Student: The target is the DUF2241 domain-containing protein from Desulfonatronum thiosulfatophilum. Its sequence: MNAETELQTLIATMKPSLHAQPYVFCSIDEVVFARLPFIPLGTFHEPEGVTIIATREQASDSGLEFDMSWACVTLEVRSSLMAVGFLALITARLARTGISVKPVSAFQHDQLFVPW
The starting antibody Fv, with residues numbered sequentially along each chain, H: and L: VH: EVQLQESGPSLVKPSQTLSLTCSVTGDSVFRIVWSWIRKFPGNKLEYMGYINNYGDTYYHPSLKSRISITRDTSKNQHYLQLSSVTTEDTATYYCANEHFDYWGEGTLVTVSA VL: DIVLTQSPATLSVTPGDSVSLSCRASQSVKNFLHWYQQKSHESPRLLIKYAKKLLSGIPSRFSGSGSGTDFTLSINSVETEDFGMYFCQQEGVSPDTFGGGTKLEIK

Predicted starting complex, target first:
């Protein structure tokens, strides 16, 4: 099976689900994080601050700064069922078409963030 | 719609502990940081502190030795305790969500012998 | 603590006038500056958050401007229900602080 056919097969089985609203990535300090009036979709603590993933509406309503908006695609196929290199194939294909992607691997499913 | 209601005694003697309850109804699942603010005679407002959904608290430095904010998530309530009160703690006490788009009705607490 | 200085302390106007209320911070609070209205015997009502964002349900005659240290609340064509106290509040530098208020009263 060539790379294009393999990608088509993976796309057919990954069961993508597009979220209805745009998301943003923000870097905030611990004090701002402690006061967030919502639970972020995702959180990652870094030395420079806390990265959060939030809807654009959540971020705007909370005065948070961001540069671009992202569509969130959840891959309904469980992460533990994905073959080695699966996300690499997806991201390489998107890169060849000029589409930026931020992959986020969660315990149950992977998420792909692409430009809104 | 979120509704907040303060309750507790309206009169407290000096040196006692002021204890207030804030009861939250409505869309409380979307409100995870709860705050206390007080308004002194003469229209001066003071932010007192908050408690978040992880139980972390923040207290205004001037109150830190006397204040305690706690919560009971099963009752959708949070509580203010202010110990060793003086007449200068006489104020209207409000609870509010973060970022203060919903406020309780306020409760006047008078500290008097 | 950040001091927020509101001016003027009292502003007497006739309905239909347009007014501007000032809030000046002792150091930068970026855009973390909010405006509240409080009428007699009522709780504060949030009008504008993050300096410029008008809350849903607040009349469009209200607007906010500024960033850093200098902030303005503007009311175009004051209506009779607009009279009362106006407070600014900052959350950009802990602890949160409030301004002393501006009383908007009928002339």
């Amino acid at each position: 099976m060539n790379a294009e056919t393999e990608l088509q097969t993976l796309i057919a089985t990954m069961k993508p689900s597009l979220h209805a609203q745009p998301y943003v990535f923000c870097s905030i300090d611990e004090v701002v994080f402690a006061r967030l009036p919502f639970i972020p979709l995702g959180t990652f603590h870094e030395p420079e601050g806390v990265t959060i993933i939030a809807t654009r509406e959540q971020a705007s309503d909370s005065g948070l700064e961001f540069d671009m908006s992202w569509a969130c695609v959840t891959l309904e196929v469980r992460s533990s069922l994905m073959a080695v290199g699966f996300l690499a194939l997806i991201t390489a294909r998107l890169a060849r078409t000029g589409i930026s992607v931020k992959p986020v691997s969660a315990f149950q499913h992977d998420q792909l963030f692409v430009p809104w | 719609e979120v509704q907040l209601q303060e309750s507790g005694p309206s009169l407290v003697k000096p040196s006692q502990t002021l204890s207030l309850t804030c009861s939250v109804t409505g869309d409380s699942v979307f409100r995870i940081v709860w705050s206390w603010i007080r308004k002194f005679p003469g229209n001066k407002l003071e932010y007192m502190g908050y408690i978040n959904n992880y139980g972390d608290t923040y207290y205004h430095p001037s109150l830190k030795s006397r204040i305690s904010i706690t919560r009971d998530t099963s009752k959708n309530q949070h509580y203010l305790q202010l110990s060793s009160v003086t007449t200068e703690d006489t104020a209207t006490y409000y609870c509010a969500n973060e970022h203060f788009d919903y406020w309780g009705e306020g409760t006047l607490v008078t500290v008097s012998a | 603590d950040i001091v927020l200085t509101q001016s003027p302390a009292t502003l007497s106007v006739t309905p239909g006038d347009s007014v501007s209320l000032s809030c000046r911070a002792s150091q930068s609070v970026k855009n973390f500056l909010h405006w509240y209205q409080q009428k007699s015997h009522e709780s504060p009502r949030l009008l504008i958050k993050y300096a410029k964002k008008l809350l849903s349900g607040i009349p469009s005659r209200f607007s906010g401007s500024g960033s850093g240290t200098d902030f303005t609340l503007s009311i175009n064509s004051v209506e009779t229900e607009d009279f009362g106290m106006y407070f600014c509040q900052q959350e950009g530098v802990s602890p949160d602080t409030f301004g002393g208020g501006t009383k908007l009263e009928i002339k």
Every structure and every verdict here is computed: a structure prediction model's interface score, not a laboratory assay, decides how each mutant is labelled.

Student: Is the H:I32V/L:D96T mutant a stronger binder than the starting design?

Tutor: No, it's predicted to be a weaker binder, so the starting design remains the working design. H:I32, in CDR-H1, lies against target L36, P37 and F38, while L:D96, in CDR-L3, forms a salt bridge with target R35. In the mutant, neither new side chain is placed with confidence. Valine is smaller and threonine carries no charge, so both contacts may suffer, but the pair can't tell us which change matters.

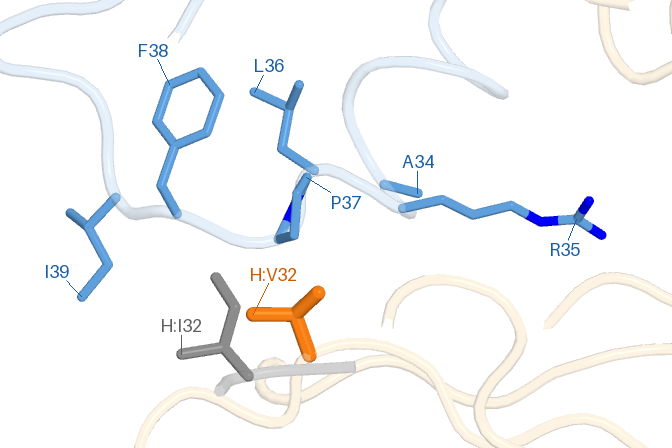
Close-up of H:I32V, with the old side chain gray, the new one orange, and target residues A34, R35, L36, P37, F38 and I39 blue. Here and below, any dashes link polar atoms that lie close in one sampled model; a bond that most other predictions lack is treated as absent in the text.

Student: I only have budget for variants that improve binding. Does H:I32V/H:H99F qualify?

Tutor: It doesn't; predicted binding goes down, and the working design is unchanged. H:H99, in CDR-H3, rests on target P37, close to where H:I32 sits. Phenylalanine keeps an aromatic ring but gives up histidine's polar nitrogens. The model isn't sure where either V32 or F99 goes, so the contacts don't explain the drop, and the blame can't be divided.

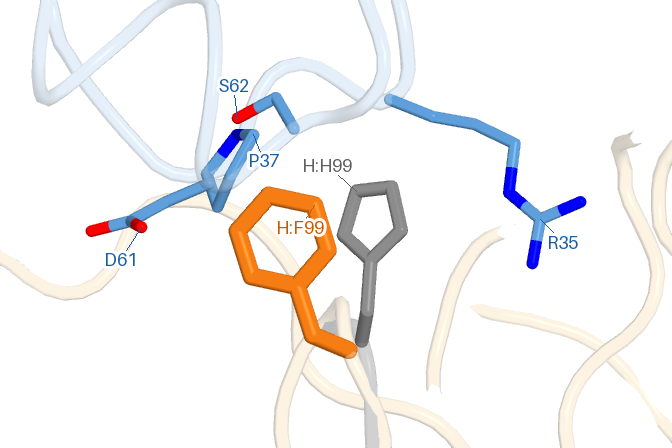
Close-up of H:H99F, laid onto the earlier design's pose, with target residues R35, P37, D61 and S62.

Student: Claim: the L:N31D/L:E91D mutant is a better binder than the working design. Agree or disagree?

Tutor: Disagree; it's predicted to bind worse, and neither change is kept. L:N31, in CDR-L1, only grazes target G63. L:E91, in CDR-L3, has a salt bridge with target R35. Aspartate at 91 keeps the negative charge on a shorter side chain, so it may not reach R35 as well. Both new residues are poorly resolved in the model, though, and the two effects stay tangled.

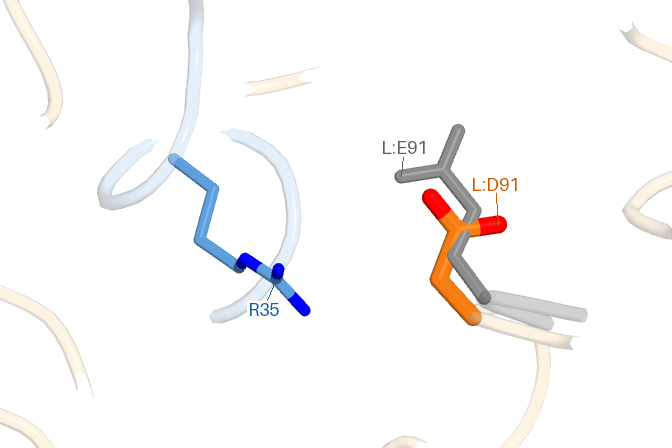
Close-up of L:E91D, with target residue R35.

Student: Does L:Y50E undermine what the working design already does well against the target?

Tutor: Yes, it's predicted to undermine it, so tyrosine stays. L:Y50, in CDR-L2, lies across target S62 and G63, and its side chain hydrogen-bonds to the backbone of S62. E50 has no dependable position in the model. Glutamate lacks the aromatic ring and brings a negative charge near target D61, which is also acidic; that likely makes it a poor replacement. This is a single change, so the loss belongs to it.

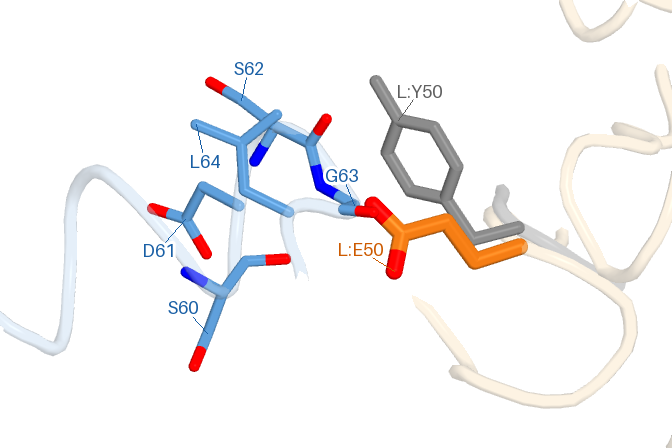
Close-up of L:Y50E, laid onto the earlier design's pose, with target residues S60, D61, S62, G63 and L64.

Student: Is the H:N53I mutant a stronger binder?

Tutor: Yes, much stronger by prediction, and I53 is carried forward into a new working design. H:N53, in CDR-H2, merely skims target I39. I53 settles against target P37, F38 and I39. A nonpolar side chain plausibly suits this nonpolar patch better than a polar asparagine. The gain comes even though H:I32 loses its contact with F38 and L:K53 loses a salt bridge with target D61.

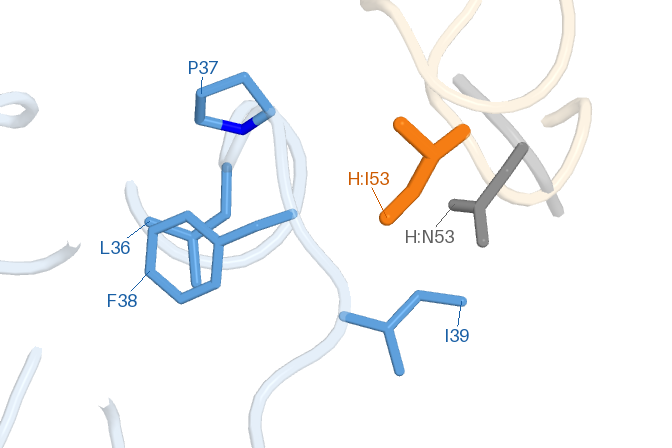
Close-up of H:N53I, with target residues L36, P37, F38 and I39.

Student: I can only pay for improvements. Does H:R31I/H:E98Q qualify?

Tutor: It doesn't; predicted binding falls, and the working design stands. H:R31, in CDR-H1, brushes target P37 and I39, and I31 finds no lasting contact. H:E98, in CDR-H3, touches target R35 and forms a salt bridge with it; Q98 moves to P37 instead. Glutamine is uncharged, so it can't replace that salt bridge, a likely cost. L:K53 regains its salt bridge with D61 but loses its hydrogen bond to the backbone of S60. The changes came together, so E98Q isn't proven to be the culprit.

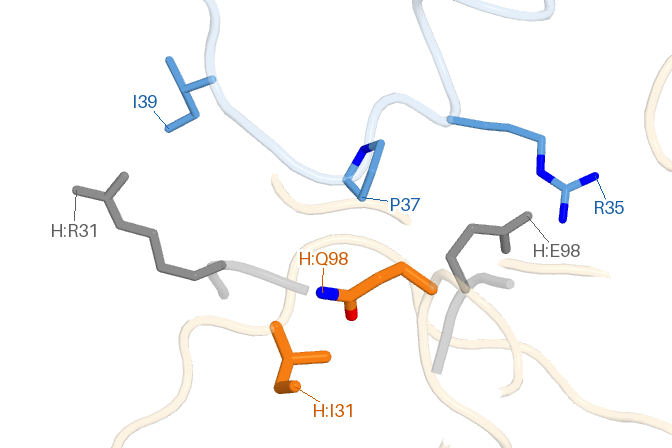
Close-up of H:E98Q and H:R31I, with target residues R35, P37 and I39.

Student: Claim: H:N52S makes a better binder than the working design. Agree?

Tutor: Disagree; it's predicted to bind far worse, so N52 remains. This CDR-H2 asparagine uses its side chain to hydrogen-bond to the backbone of target A34. Serine is also polar but shorter, and probably can't maintain that bond; the model gives S52 no reliable placement. With only one change, the large loss can be pinned on this position.

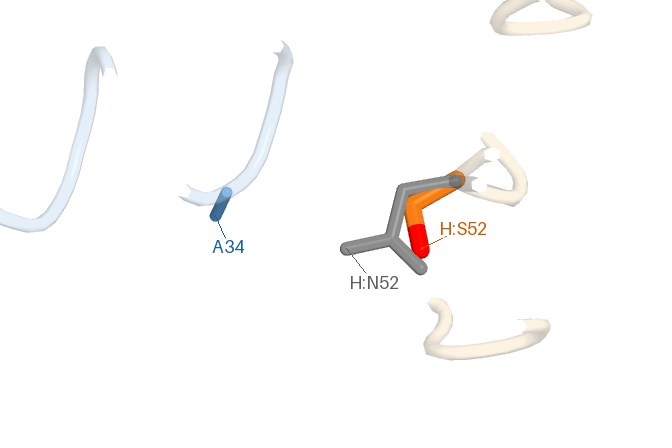
Close-up of H:N52S, with target residue A34.

Student: Does L:K53Q/L:E91T undermine the working design's strengths?

Tutor: No, it's predicted to build on them: the mutant binds better, and both changes are carried forward. In CDR-L2, Q53 keeps the hydrogen bond that K53 makes to the backbone of target S60. In CDR-L3, T91 gives up E91's salt bridge and just grazes target R35. Meanwhile H:H99 gains hydrogen bonds to S62 and to the backbone of D61, and rests on S62. R35 has other acidic partners on the binder, which may be why losing one is tolerable. Neither change can claim the gain alone.

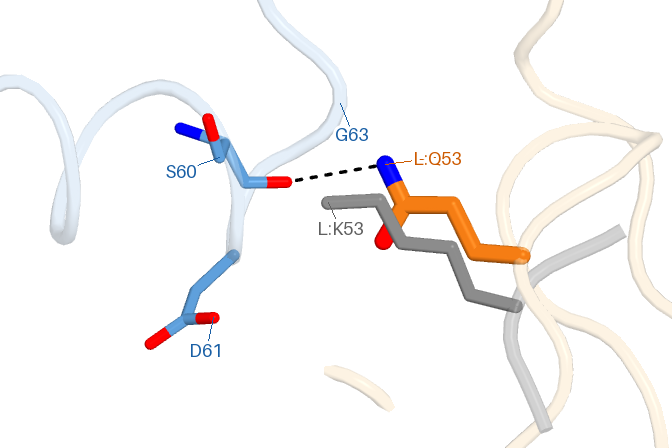
Close-up of L:K53Q, with target residues S60, D61 and G63.

Student: Is H:I53L/L:K49N a stronger binder?

Tutor: No, it's predicted to be weaker, and I53 and K49 both stay. L53 still meets target P37 and F38 but no longer I39. L:K49, a framework residue beside CDR-L2, hydrogen-bonds to the backbone of target D61; N49 makes no lasting contact, perhaps because asparagine is shorter. H:H99 also loses its hydrogen bond to S62. The two changes share the blame.

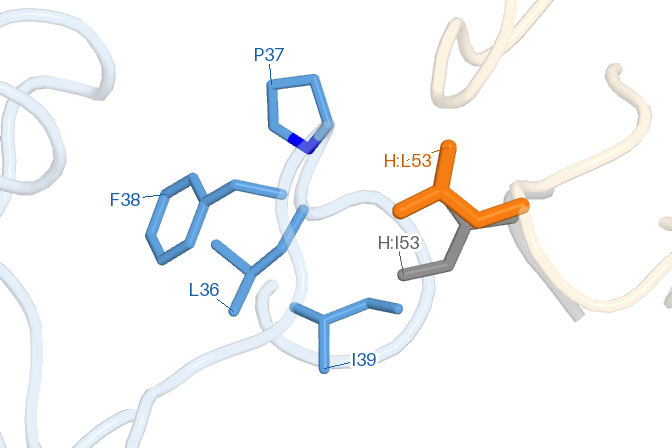
Close-up of H:I53L, with target residues L36, P37, F38 and I39.

Student: Does H:Y50P/L:Y50M earn a place in my budget?

Tutor: It doesn't; predicted binding drops sharply, and the working design holds. H:Y50, in CDR-H2, lies against target R35, while L:Y50 covers S62 and G63 and bonds to the S62 backbone. Proline and methionine both lack an aromatic ring and a hydroxyl, so neither is likely to replace what tyrosine does. The model can't settle either one, and we can't say which loss is larger.

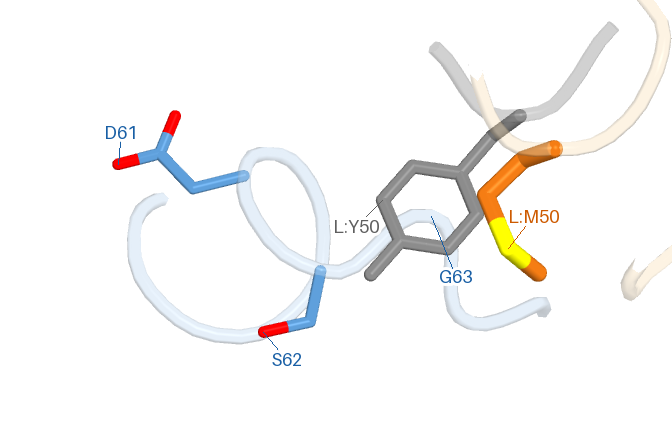
Close-up of L:Y50M, with target residues D61, S62 and G63.

Student: Claim: H:I53D/L:F32S beats the working design. Agree or disagree?

Tutor: Disagree; the prediction is far worse binding, and both changes are dropped. D53 would put a negative charge where I53 meets nonpolar P37, F38 and I39, a likely mismatch. L:F32, in CDR-L1, sits against target V32, and serine is small and polar by comparison. Neither replacement is confidently positioned, and the damage can't be split between them.

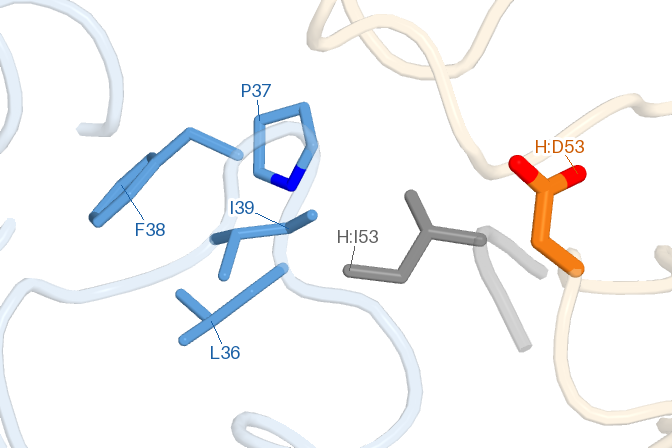
Close-up of H:I53D, with target residues L36, P37, F38 and I39.

Student: Does L:F32L/L:Y50R undermine what the working design does well?

Tutor: Yes, badly, according to the prediction, so F32 and Y50 stay. L32 has no stable contact in place of F32's hold on target V32. R50 only skims D61, S62 and G63, without Y50's hydrogen bond. H:H99 loses all its contacts with D61 and S62 as well. Arginine's positive charge, even near acidic D61, apparently doesn't make up for the missing aromatic ring, though L:F32L may contribute to the loss.

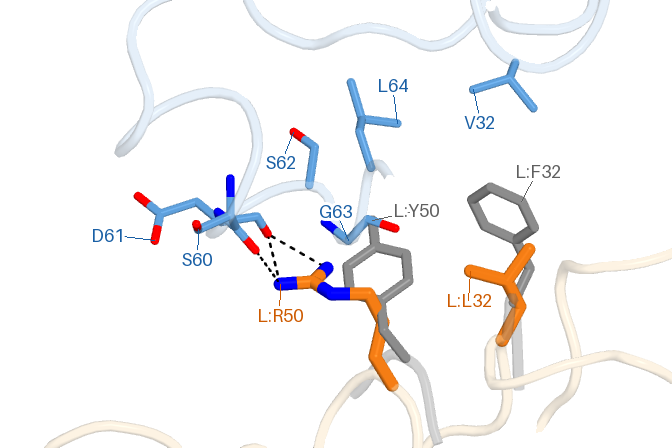
Close-up of L:Y50R and L:F32L, with target residues V32, S60, D61, S62, G63 and L64.

Student: Is H:I32W/H:I53R a stronger binder?

Tutor: No, a weaker one by prediction, and the working design is unchanged. I32 has no steady contact in this design, and W32 does reach target P37. But R53 keeps only I39 of I53's three neighbors, and a charged side chain probably fits that nonpolar patch less well. Elsewhere, L:K49 settles on D61, but H:H99 loses its hydrogen bond to S62 and L:F32 comes away from V32. The tryptophan's own effect remains unknown.

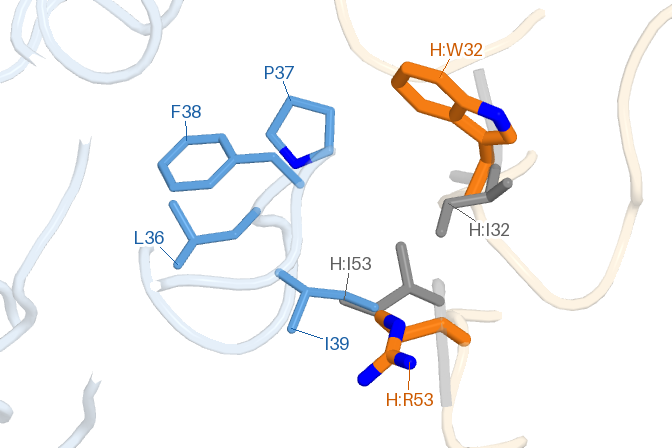
Close-up of H:I53R and H:I32W, with target residues L36, P37, F38 and I39.

Student: I'm buying only gains. Does H:R31S qualify?

Tutor: It doesn't; predicted binding is flat, and R31 is kept. R31 has no firm contact in the working design, and S31 just grazes target P37. With so little touching the target before or after, a small effect is unsurprising. It also makes R31 a less likely source of the loss in H:R31I/H:E98Q, although isoleucine isn't serine.

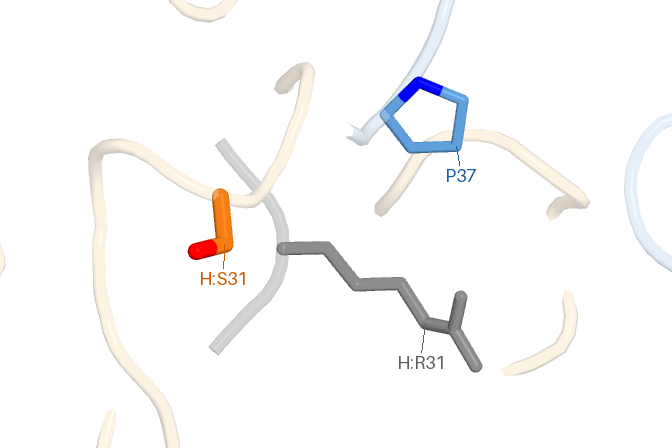
Close-up of H:R31S, with the old binder laid onto the new pose and target residue P37.

Student: Claim: H:Y50F/L:F32L is better than the working design. Agree?

Tutor: Disagree; it's predicted to bind worse, so neither change is adopted. F50 still lies against target R35 and adds A34, which H:Y58 now touches too. L32, however, swaps F32's contact with V32 for a light brush with G63, and H:H99 loses its hydrogen bond to S62. Leucine lacks phenylalanine's aromatic ring, which may matter here, but losing the H:Y50 hydroxyl could also count.

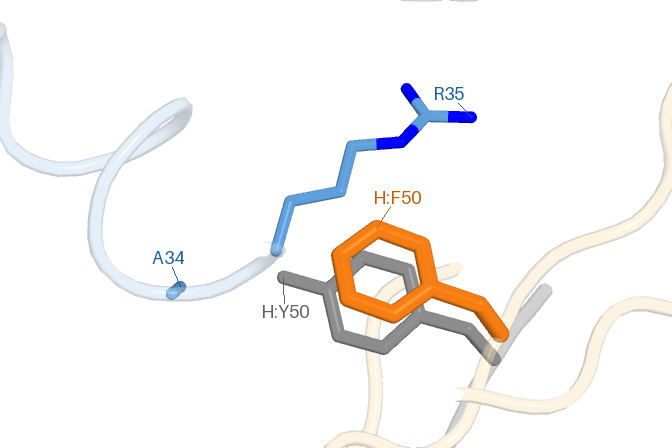
Close-up of H:Y50F, with target residues A34 and R35.

Student: Does H:I32V, this time alone, undermine the working design?

Tutor: No, it's predicted to keep pace, and I32 stays because nothing is gained. Neither isoleucine nor valine holds a steady contact here, though H:R31 now rests on target I39. Both side chains are nonpolar and similar in size, which fits a flat result. The starting design was different: there, I32 did touch the target.

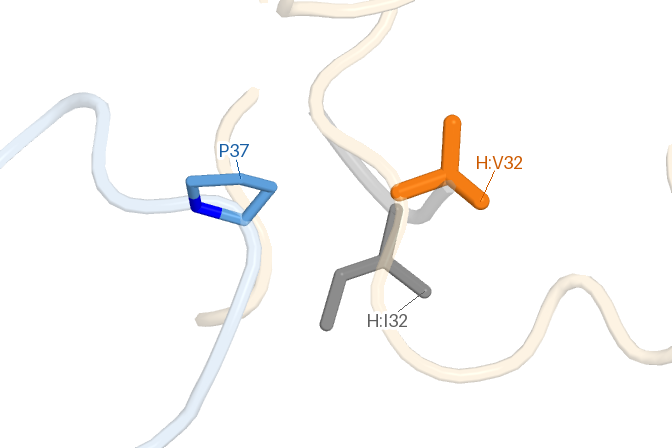
Close-up of H:I32V in the working design, with target residue P37.

Student: Is L:S94N/L:D96V a stronger binder?

Tutor: Yes, stronger by prediction, and both CDR-L3 changes are carried forward. S94 grazes target V31, whereas the larger N94 rests against it. V96 gives up D96's salt bridge and only brushes R35. New contacts appear from H:Y54 to F33, H:F100 to P37 and L:F32 to L64, while H:H99 loses its hydrogen bonds to D61 and S62. H:E98 no longer lies along R35, but its salt bridge remains, which may be why R35 can spare D96. The pair shares the credit.

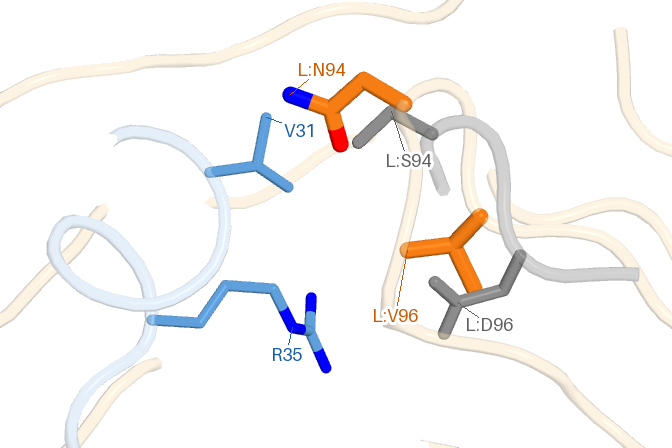
Close-up of L:D96V and L:S94N, with target residues V31 and R35.

Student: So which design ends up best, and what does it carry?

Tutor: The last working design is the overall best, predicted to be far better than the start. It carries H:N53I, L:K53Q, L:E91T, L:S94N and L:D96V.
Final sequence: VH: EVQLQESGPSLVKPSQTLSLTCSVTGDSVFRIVWSWIRKFPGNKLEYMGYINIYGDTYYHPSLKSRISITRDTSKNQHYLQLSSVTTEDTATYYCANEHFDYWGEGTLVTVSA VL: DIVLTQSPATLSVTPGDSVSLSCRASQSVKNFLHWYQQKSHESPRLLIKYAKQLLSGIPSRFSGSGSGTDFTLSINSVETEDFGMYFCQQTGVNPVTFGGGTKLEIK

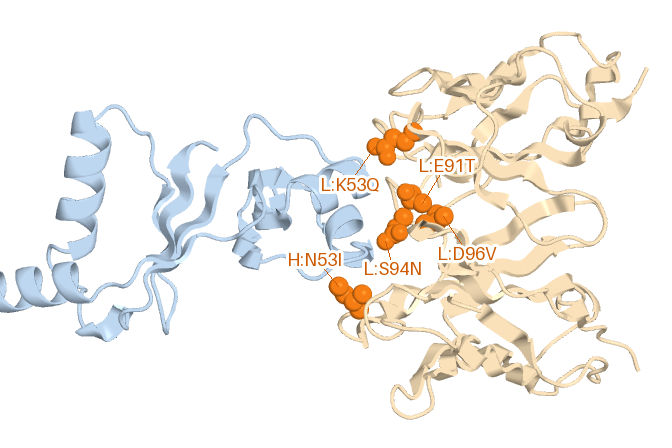
The whole final complex, with the target pale blue, the binder pale orange, and the side chains that differ from the start shown as orange spheres.

Student: What does this target want from a binder?

Tutor: The predictions favor a nonpolar side chain at H:53, against P37, F38 and I39. Isoleucine is the best tried; aspartate and arginine come out worse, each alongside another change, and leucine's shortfall is shared with L:K49N. At H:52, they favor keeping asparagine for its bond to the A34 backbone, since serine alone is very costly.

At L:50, keep tyrosine over S62 and G63: glutamate fails alone, and methionine and arginine fail in pairs. An aromatic at L:32, near V32 and L64, looks worth keeping, though every test there is paired. So does lysine at L:49, bonded to the D61 backbone.

R35 wants an acidic partner, but not as many as possible. The final design keeps H:E98's salt bridge while dropping those from L:E91 and L:D96. Losing H:E98's charge looks risky, with some doubt because H:R31I came with it. H:Y50 also lies against R35; avoid proline there, again with the caution that it was tested in a pair.

Glutamine at L:53 keeps the bond to the S60 backbone, and asparagine at L:94 reaches V31, but both arrived with partners. H:31 and H:32 tolerate the mild changes R31S and I32V, so they look like poor places to seek gains. Above all, avoid putting charge on the nonpolar patch or trading away a side chain that bonds to the target's backbone.